# Nanobody variants against a fungal 2-iminobutanoate/2-iminopropanoate deaminase

The nanobody covered two helical stretches and the neighboring loops on the surface of 2-iminobutanoate/2-iminopropanoate deaminase from Teratosphaeriaceae. All structures and outcomes described here were computed, and none was measured.

Target sequence: MSAIKKVVLTDKAPPPIKGVYNQAIVANGTVYCSGQIGTDPATGKIVEGDVQAHTHQIIKNLTAVLEAAGTSIDNVVKVNIFIADIKDFKAMNEVYMQYWGETKPARSCVQAQPPIAGLPVEIECIAVMPSDEAKSRL

Starting nanobody (VHH): QLQLVESGGGLVQAGGSMRLSCAASRNIDFFSMGWHRQAPGKQRELVAKILVRFPEYADSVKGRFTISRDNTKNTVYLQMNSLKVEDTAVYYCAAKNVKSGKTYWGQGTQVTVSS

Here is the predicted structure of the unmutated complex.
Amino acid sequence: MSAIKKVVLTDKAPPPIKGVYNQAIVANGTVYCSGQIGTDPATGKIVEGDVQAHTHQIIKNLTAVLEAAGTSIDNVVKVNIFIADIKDFKAMNEVYMQYWGETKPARSCVQAQPPIAGLPVEIECIAVMPSDEAKSRL
Amino acid sequence: QLQLVESGGGLVQAGGSMRLSCAASRNIDFFSMGWHRQAPGKQRELVAKILVRFPEYADSVKGRFTISRDNTKNTVYLQMNSLKVEDTAVYYCAAKNVKSGKTYWGQGTQVTVSS
């Protein structure tokens, strides 16, 4: 029996590259989000500013994908951060920490250049579905 | 260009409550919104600021003041409870554009706490 995979697609986040990946996949009550960069979905353009503006836009994009999947940012359990310059670590955290309250997701942060030169940061996440909603989506 | 208009200030007795509002002339989504205050003869000080959901407060107001924002109304609020005479000041709304780093200020609203 093949695993059930639900494709997530919303115009409230930047579109995926057709034929390459999806914004997220839902399987077994878990949401696997593709990495996001600081693209404004309304304009299709990369947001101006430094790592803080990019971090803010990225997490807004992830939030939109999670909501389209039927969950929320409060259900994120893992975050992976790819930061181009580690000198930006503190500035990125100042925005990042405002998205989660007492129970923070597990996290990895590594220095790596996102696939477009000059981008300061890319973030991906994994979330869980609400227990009753996860049953209804299987 | 962003314009900020404060309202809700006035006279209140110590121990009382007051709510300040700040209306922005456009979308505030990429703005760190905040309240500052300046008492007579003192420097302007940060009271509270909020970019997303979990705000930052000055130690002197923690537990008494609450900042919140409603991006759909382009408005930020400061709920002030358990007011003290030392809270008397002109309160200024501030908006820092995260993209540019530029800060915009309102004209201020007077809050006077009488004993």

Residues are numbered sequentially along each chain, without an antibody numbering scheme. Every change was made in the binder, and each step was compared with the working design, the best variant up to that point. Changes were kept only where stated.

## Step 1: F54N+V98I

Binder F54, in CDR2, lay against target Y99, W100 and G101, while binder V98, in CDR3, touched target A53. The pair gave a large predicted gain and became part of the working design.

N54 hydrogen-bonded to the backbone of target M97 and W100, and it met target Q98 through packing and a backbone hydrogen bond. I98 reached target H56 as well as A53. An amide plausibly suited the exposed backbone at the helix end, and isoleucine may have filled more space, but neither change was tested alone.

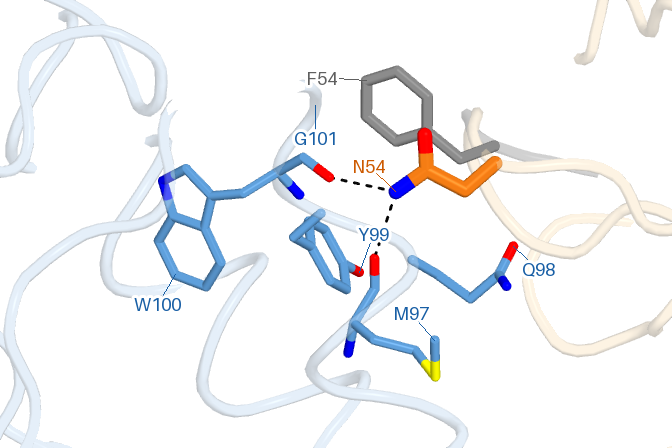
F54N beside target M97, Q98, Y99, W100 and G101, with the old side chain in gray, the new one in orange and target residues in blue. Dashes in these pictures mark polar contacts in a single prediction; the description keeps to bonds found in a majority of the models.

## Step 2: G101K

Binder G101, in CDR3, had no consistent contact with the target. The change was predicted to be beneficial and was carried forward.

K101 formed a salt bridge with target D50 and a hydrogen bond with target Q52, and binder K99 gained contact with target E48. The long, positive side chain probably helped by reaching an acidic group that glycine could not.

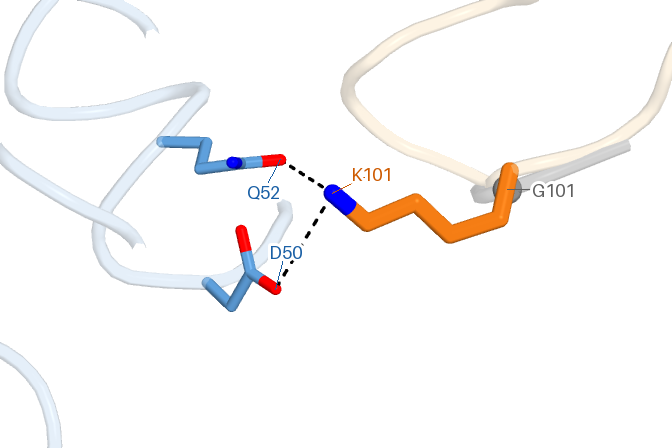
G101K with target D50 and Q52.

## Step 3: N97D

Binder N97, also in CDR3, made no lasting target contact. The change was predicted to be neutral, and the working design stayed as it was.

D97 did not engage the target either, which likely explains why the added charge mattered little.

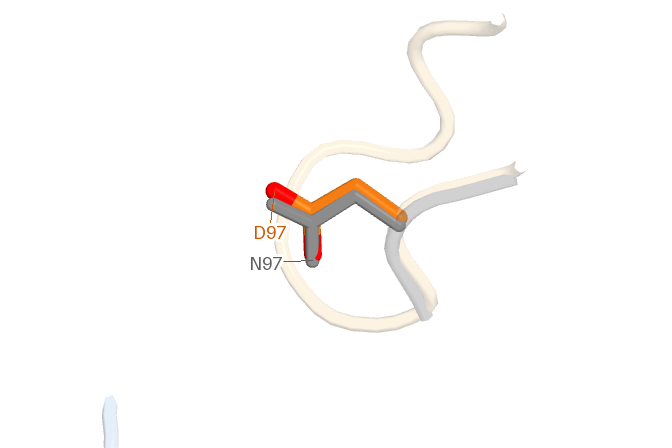
N97D, with no target residue near enough to be drawn.

## Step 4: K101Q

Binder K101 had paired with target D50 and hydrogen-bonded to target Q52. The glutamine variant ranked worse.

Q101 only grazed those two residues, and binder K99 lost contact with target E48. Glutamine is polar but shorter and uncharged, so lysine's advantage probably lay in its charge and reach.

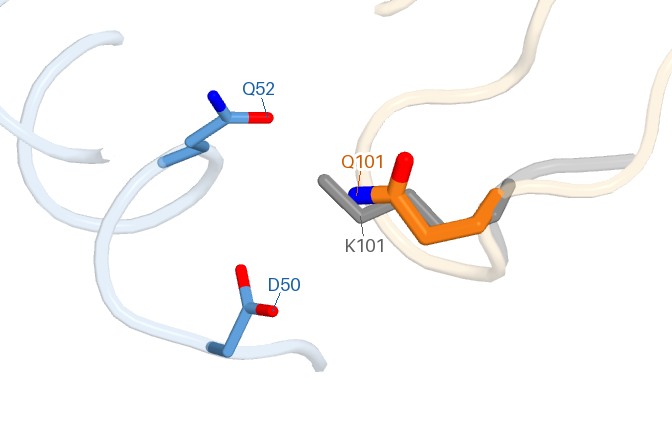
K101Q with target D50 and Q52.

## Step 5: L51I

Binder L51, in CDR2, rested against target H56, V95 and Q98, spanning both helices. Replacing it with its isomer produced a large predicted loss.

I51 retained only target Q98. Contacts gained elsewhere, from binder N54 to the backbone of target Q98 and from binder I98 to target Q52, did not compensate. Isoleucine branches nearer the backbone than leucine, so shape seemed to matter here beyond hydrophobicity.

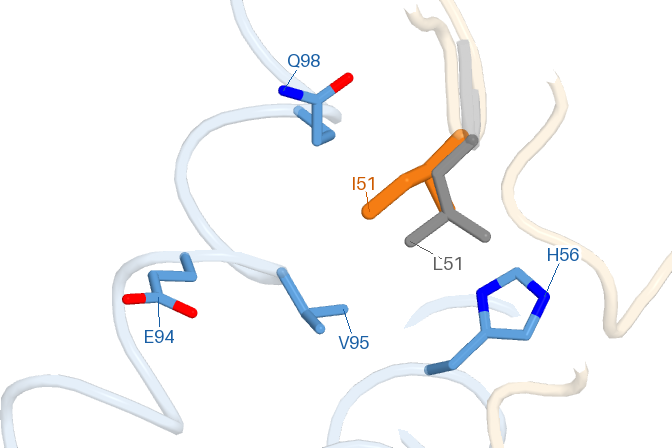
L51I among target H56, E94, V95 and Q98.

## Step 6: D29G

Binder D29, in CDR1, lay against target K60 in a salt bridge and made a backbone hydrogen bond to target H56. The predicted effect of glycine was negative.

The backbone bond survived, but both interactions with target K60 disappeared. The missing charge pair was the likely cause, perhaps along with a more flexible loop.

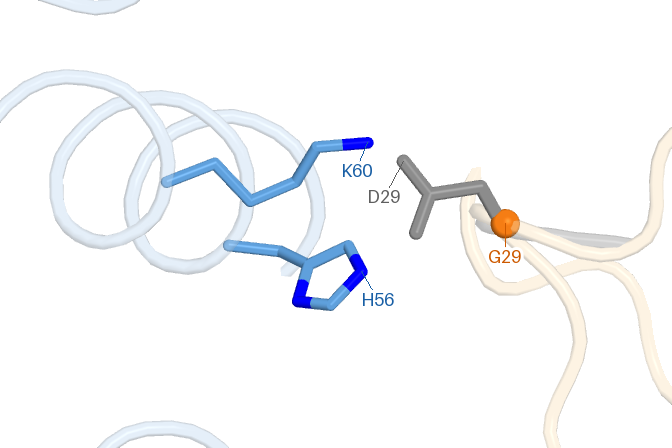
D29G with target H56 and K60.

## Step 7: D29Q+R53H

Binder D29 had paired with target K60. Binder R53, in CDR2, formed a salt bridge with target D74 and a hydrogen bond to the backbone of target Y99. The double change was computed to be strongly unfavorable.

The variant could not be placed reliably on the target, so its contacts were unknown. Removing the charged partners of both salt bridges was a plausible cause, although the two effects could not be separated.

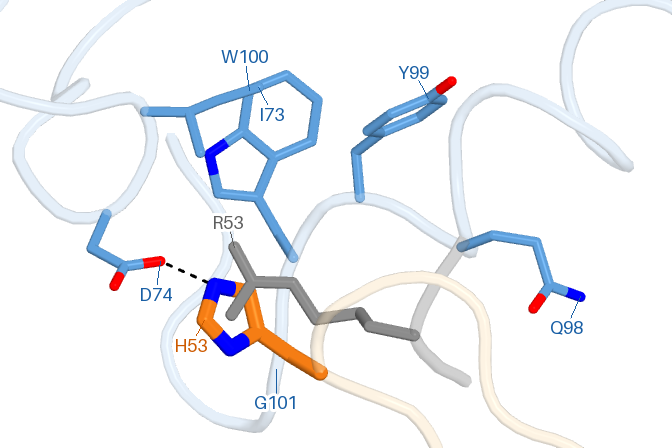
R53H near target I73, D74 and Q98 through G101.

## Step 8: L51M+N54Q

Binder L51 touched target H56, V95 and Q98, and binder N54 bonded to the backbone of target M97 and W100. Together the changes were predicted to be deleterious.

M51 lost target H56. Q54 lay against target Q98, W100 and G101 and made a main-chain hydrogen bond with Q98, but lacked asparagine's bonds to M97 and W100. Binder I98 gained target Q52, while binder K99 lost target E48. The longer amide may have overshot its partners, or methionine may have fitted less snugly.

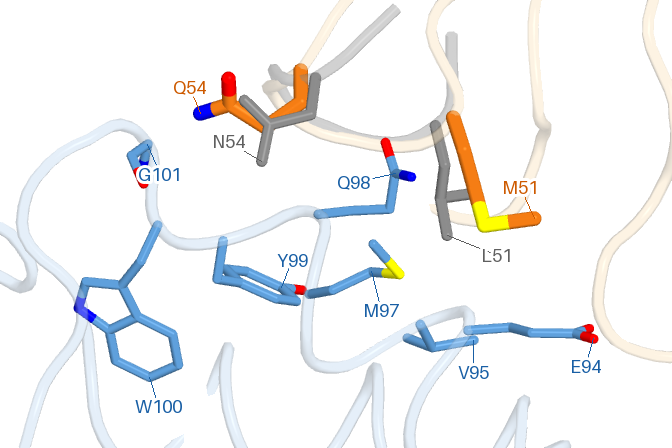
L51M and N54Q beside target E94, V95 and M97 through G101.

## Step 9: F30L+N54L

Binder F30, in CDR1, covered target V47, A53, H56 and Q57, while binder N54 bonded to the target backbone. This variant ranked far worse.

Its position on the target was too uncertain for contacts to be assigned. Leucine offers less surface than a phenyl ring and cannot make asparagine's side-chain hydrogen bonds, so either change could have been responsible.

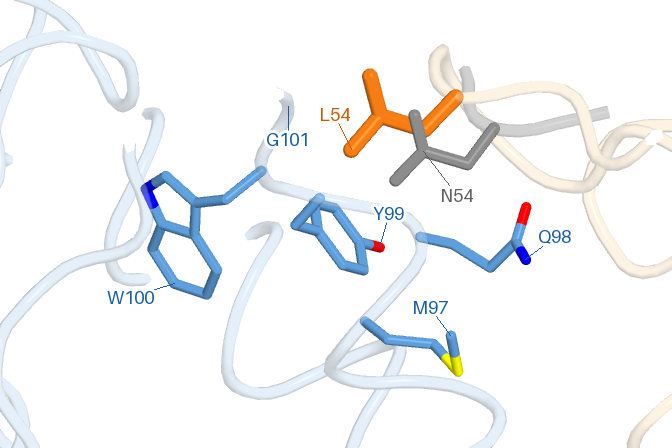
N54L beside target M97 through G101.

## Step 10: L51Y+K99V

Binder L51 sat against target H56, V95 and Q98, and binder K99, in CDR3, ran along target V47, E48 and A53. The result was a large predicted loss.

Y51 kept leucine's partners, and both it and binder D29 added a hydrogen bond to target H56. However, V99 touched only target E48, binder N54 lost its backbone bond to target Q98, and binder I98 left target A53. The bulky ring may have displaced its neighbors, or valine may have been too short.

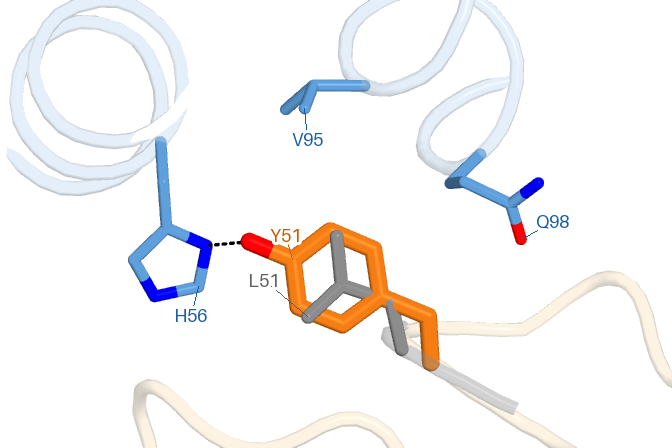
L51Y with target H56, V95 and Q98.

## Step 11: I98R

Binder I98 had been in contact with target A53 and H56. Arginine was predicted to be strongly deleterious.

No dependable arrangement of the complex emerged. A site that accommodated valine and isoleucine probably had little room for a long, charged side chain.

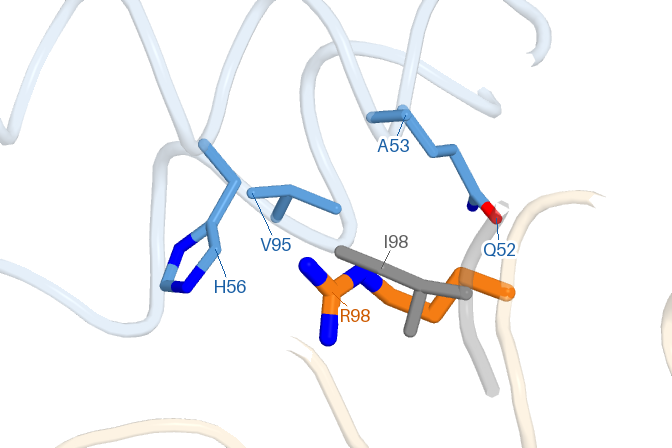
I98R, laid onto the earlier design's pose, with target Q52, A53, H56 and V95.

## Step 12: R53L

Binder R53 linked target D74 and the backbone of target Y99. The predicted effect of leucine was strongly negative.

L53 touched target Y99 and made a main-chain hydrogen bond with target Q98, but both of arginine's interactions were gone. Binder N54 also lost its backbone bond to target Q98, and binder K99 lost target E48. This single change suggested that nonpolar contact could not replace arginine's charged, hydrogen-bonding tip.

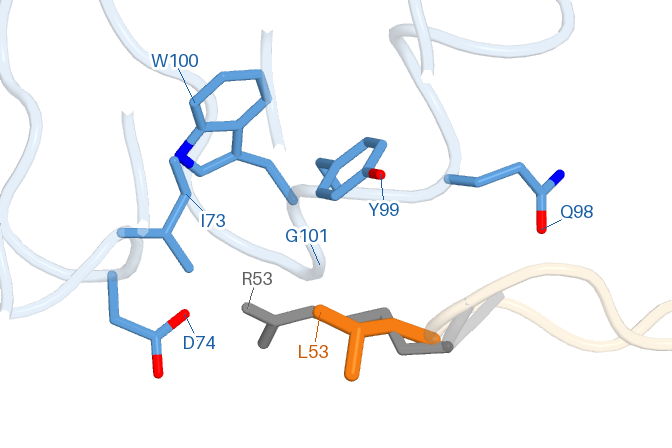
R53L near target I73, D74 and Q98 through G101.

## Step 13: K99F

Binder K99 lay across target V47, E48 and A53. With phenylalanine there, the design ranked far worse.

The modelled placement was unreliable, so contacts could not explain the result. A flexible, positive side chain may have suited this acidic loop better than a rigid ring, even without a salt bridge.

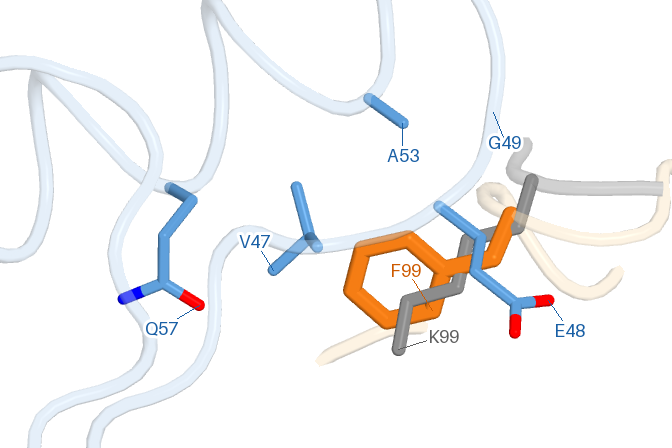
K99F with target V47, E48, G49, A53 and Q57.

## Step 14: D29L+R53M

Binder D29 and R53 formed salt bridges with target K60 and D74, respectively. The nonpolar pair was computed to be highly unfavorable.

L29 kept only the backbone bond to target H56. M53 rested against target Q98, Y99 and W100, with a main-chain bond to Q98, while binder K99 lost target V47 and E48. The missing salt bridges were the likely cause, in line with steps 6 and 12.

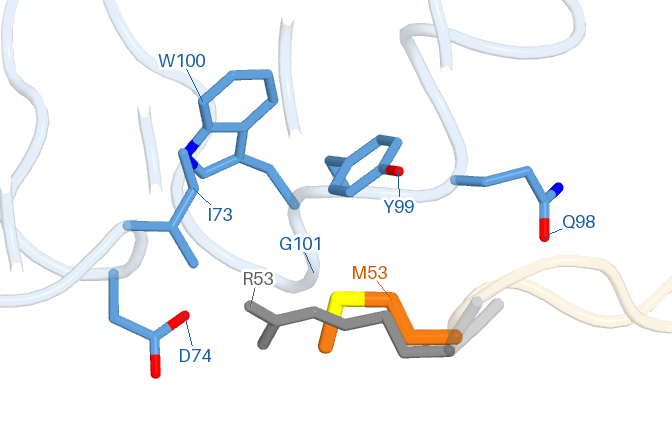
R53M near target I73, D74 and Q98 through G101.

## Step 15: L51Y+N54K

Binder L51 contacted target H56, V95 and Q98, and binder N54 bonded to the backbone of target M97 and W100. The combination brought a large predicted loss.

Y51 again kept leucine's partners and hydrogen-bonded to target H56. K54 retained target Q98 but lost the bonds to M97 and W100, and its charge came close to target K104. Binder K99 lost target V47 and E48. Repulsion, lost hydrogen bonds and tyrosine's bulk could each have contributed.

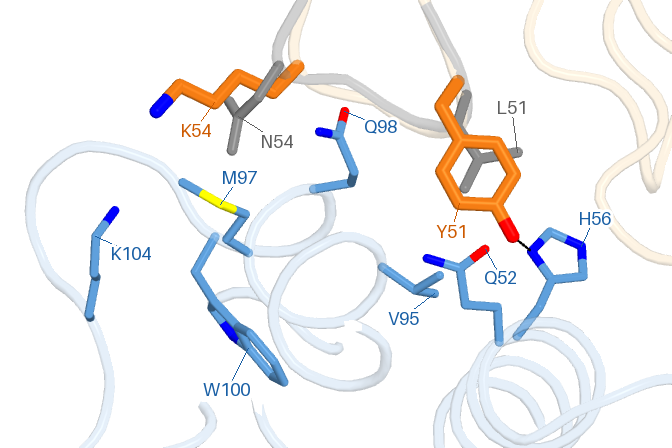
L51Y and N54K among target Q52, H56, V95, M97, Q98, W100 and K104.

## The final design and what the predictions favored

The best design came from step 2 and carried F54N+V98I+G101K. It ranked far better than the start, and its interface was predicted with moderate confidence.

Final sequence: QLQLVESGGGLVQAGGSMRLSCAASRNIDFFSMGWHRQAPGKQRELVAKILVRNPEYADSVKGRFTISRDNTKNTVYLQMNSLKVEDTAVYYCAAKNIKSKKTYWGQGTQVTVSS

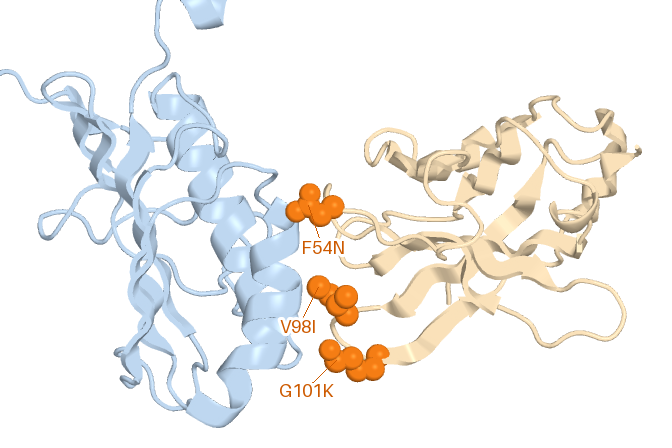
The whole final complex, with the target in pale blue, the binder in pale orange and the side chains that differ from the start as orange spheres.

The predictions favored a closely fitted nonpolar center, with binder F30, L51, V52 and I98 against the target's helices. Leucine was preferred at binder position 51. The evidence for F30 and I98 over similar residues was weaker because it came from paired changes, and V52 was never varied.

Around that center, the predictions favored complementary charges: binder D29 for target K60, binder R53 for target D74, and binder K101 for target D50. They also favored lysine at binder position 99 and, on paired evidence only, a short amide at position 54 to bond with the target's backbone.

The changes to avoid, by these predictions, were removing a salt bridge or placing isoleucine at binder position 51, arginine at 98 or phenylalanine at 99. Tyrosine at 51 and lysine at 54 appeared only in paired variants that ranked far worse.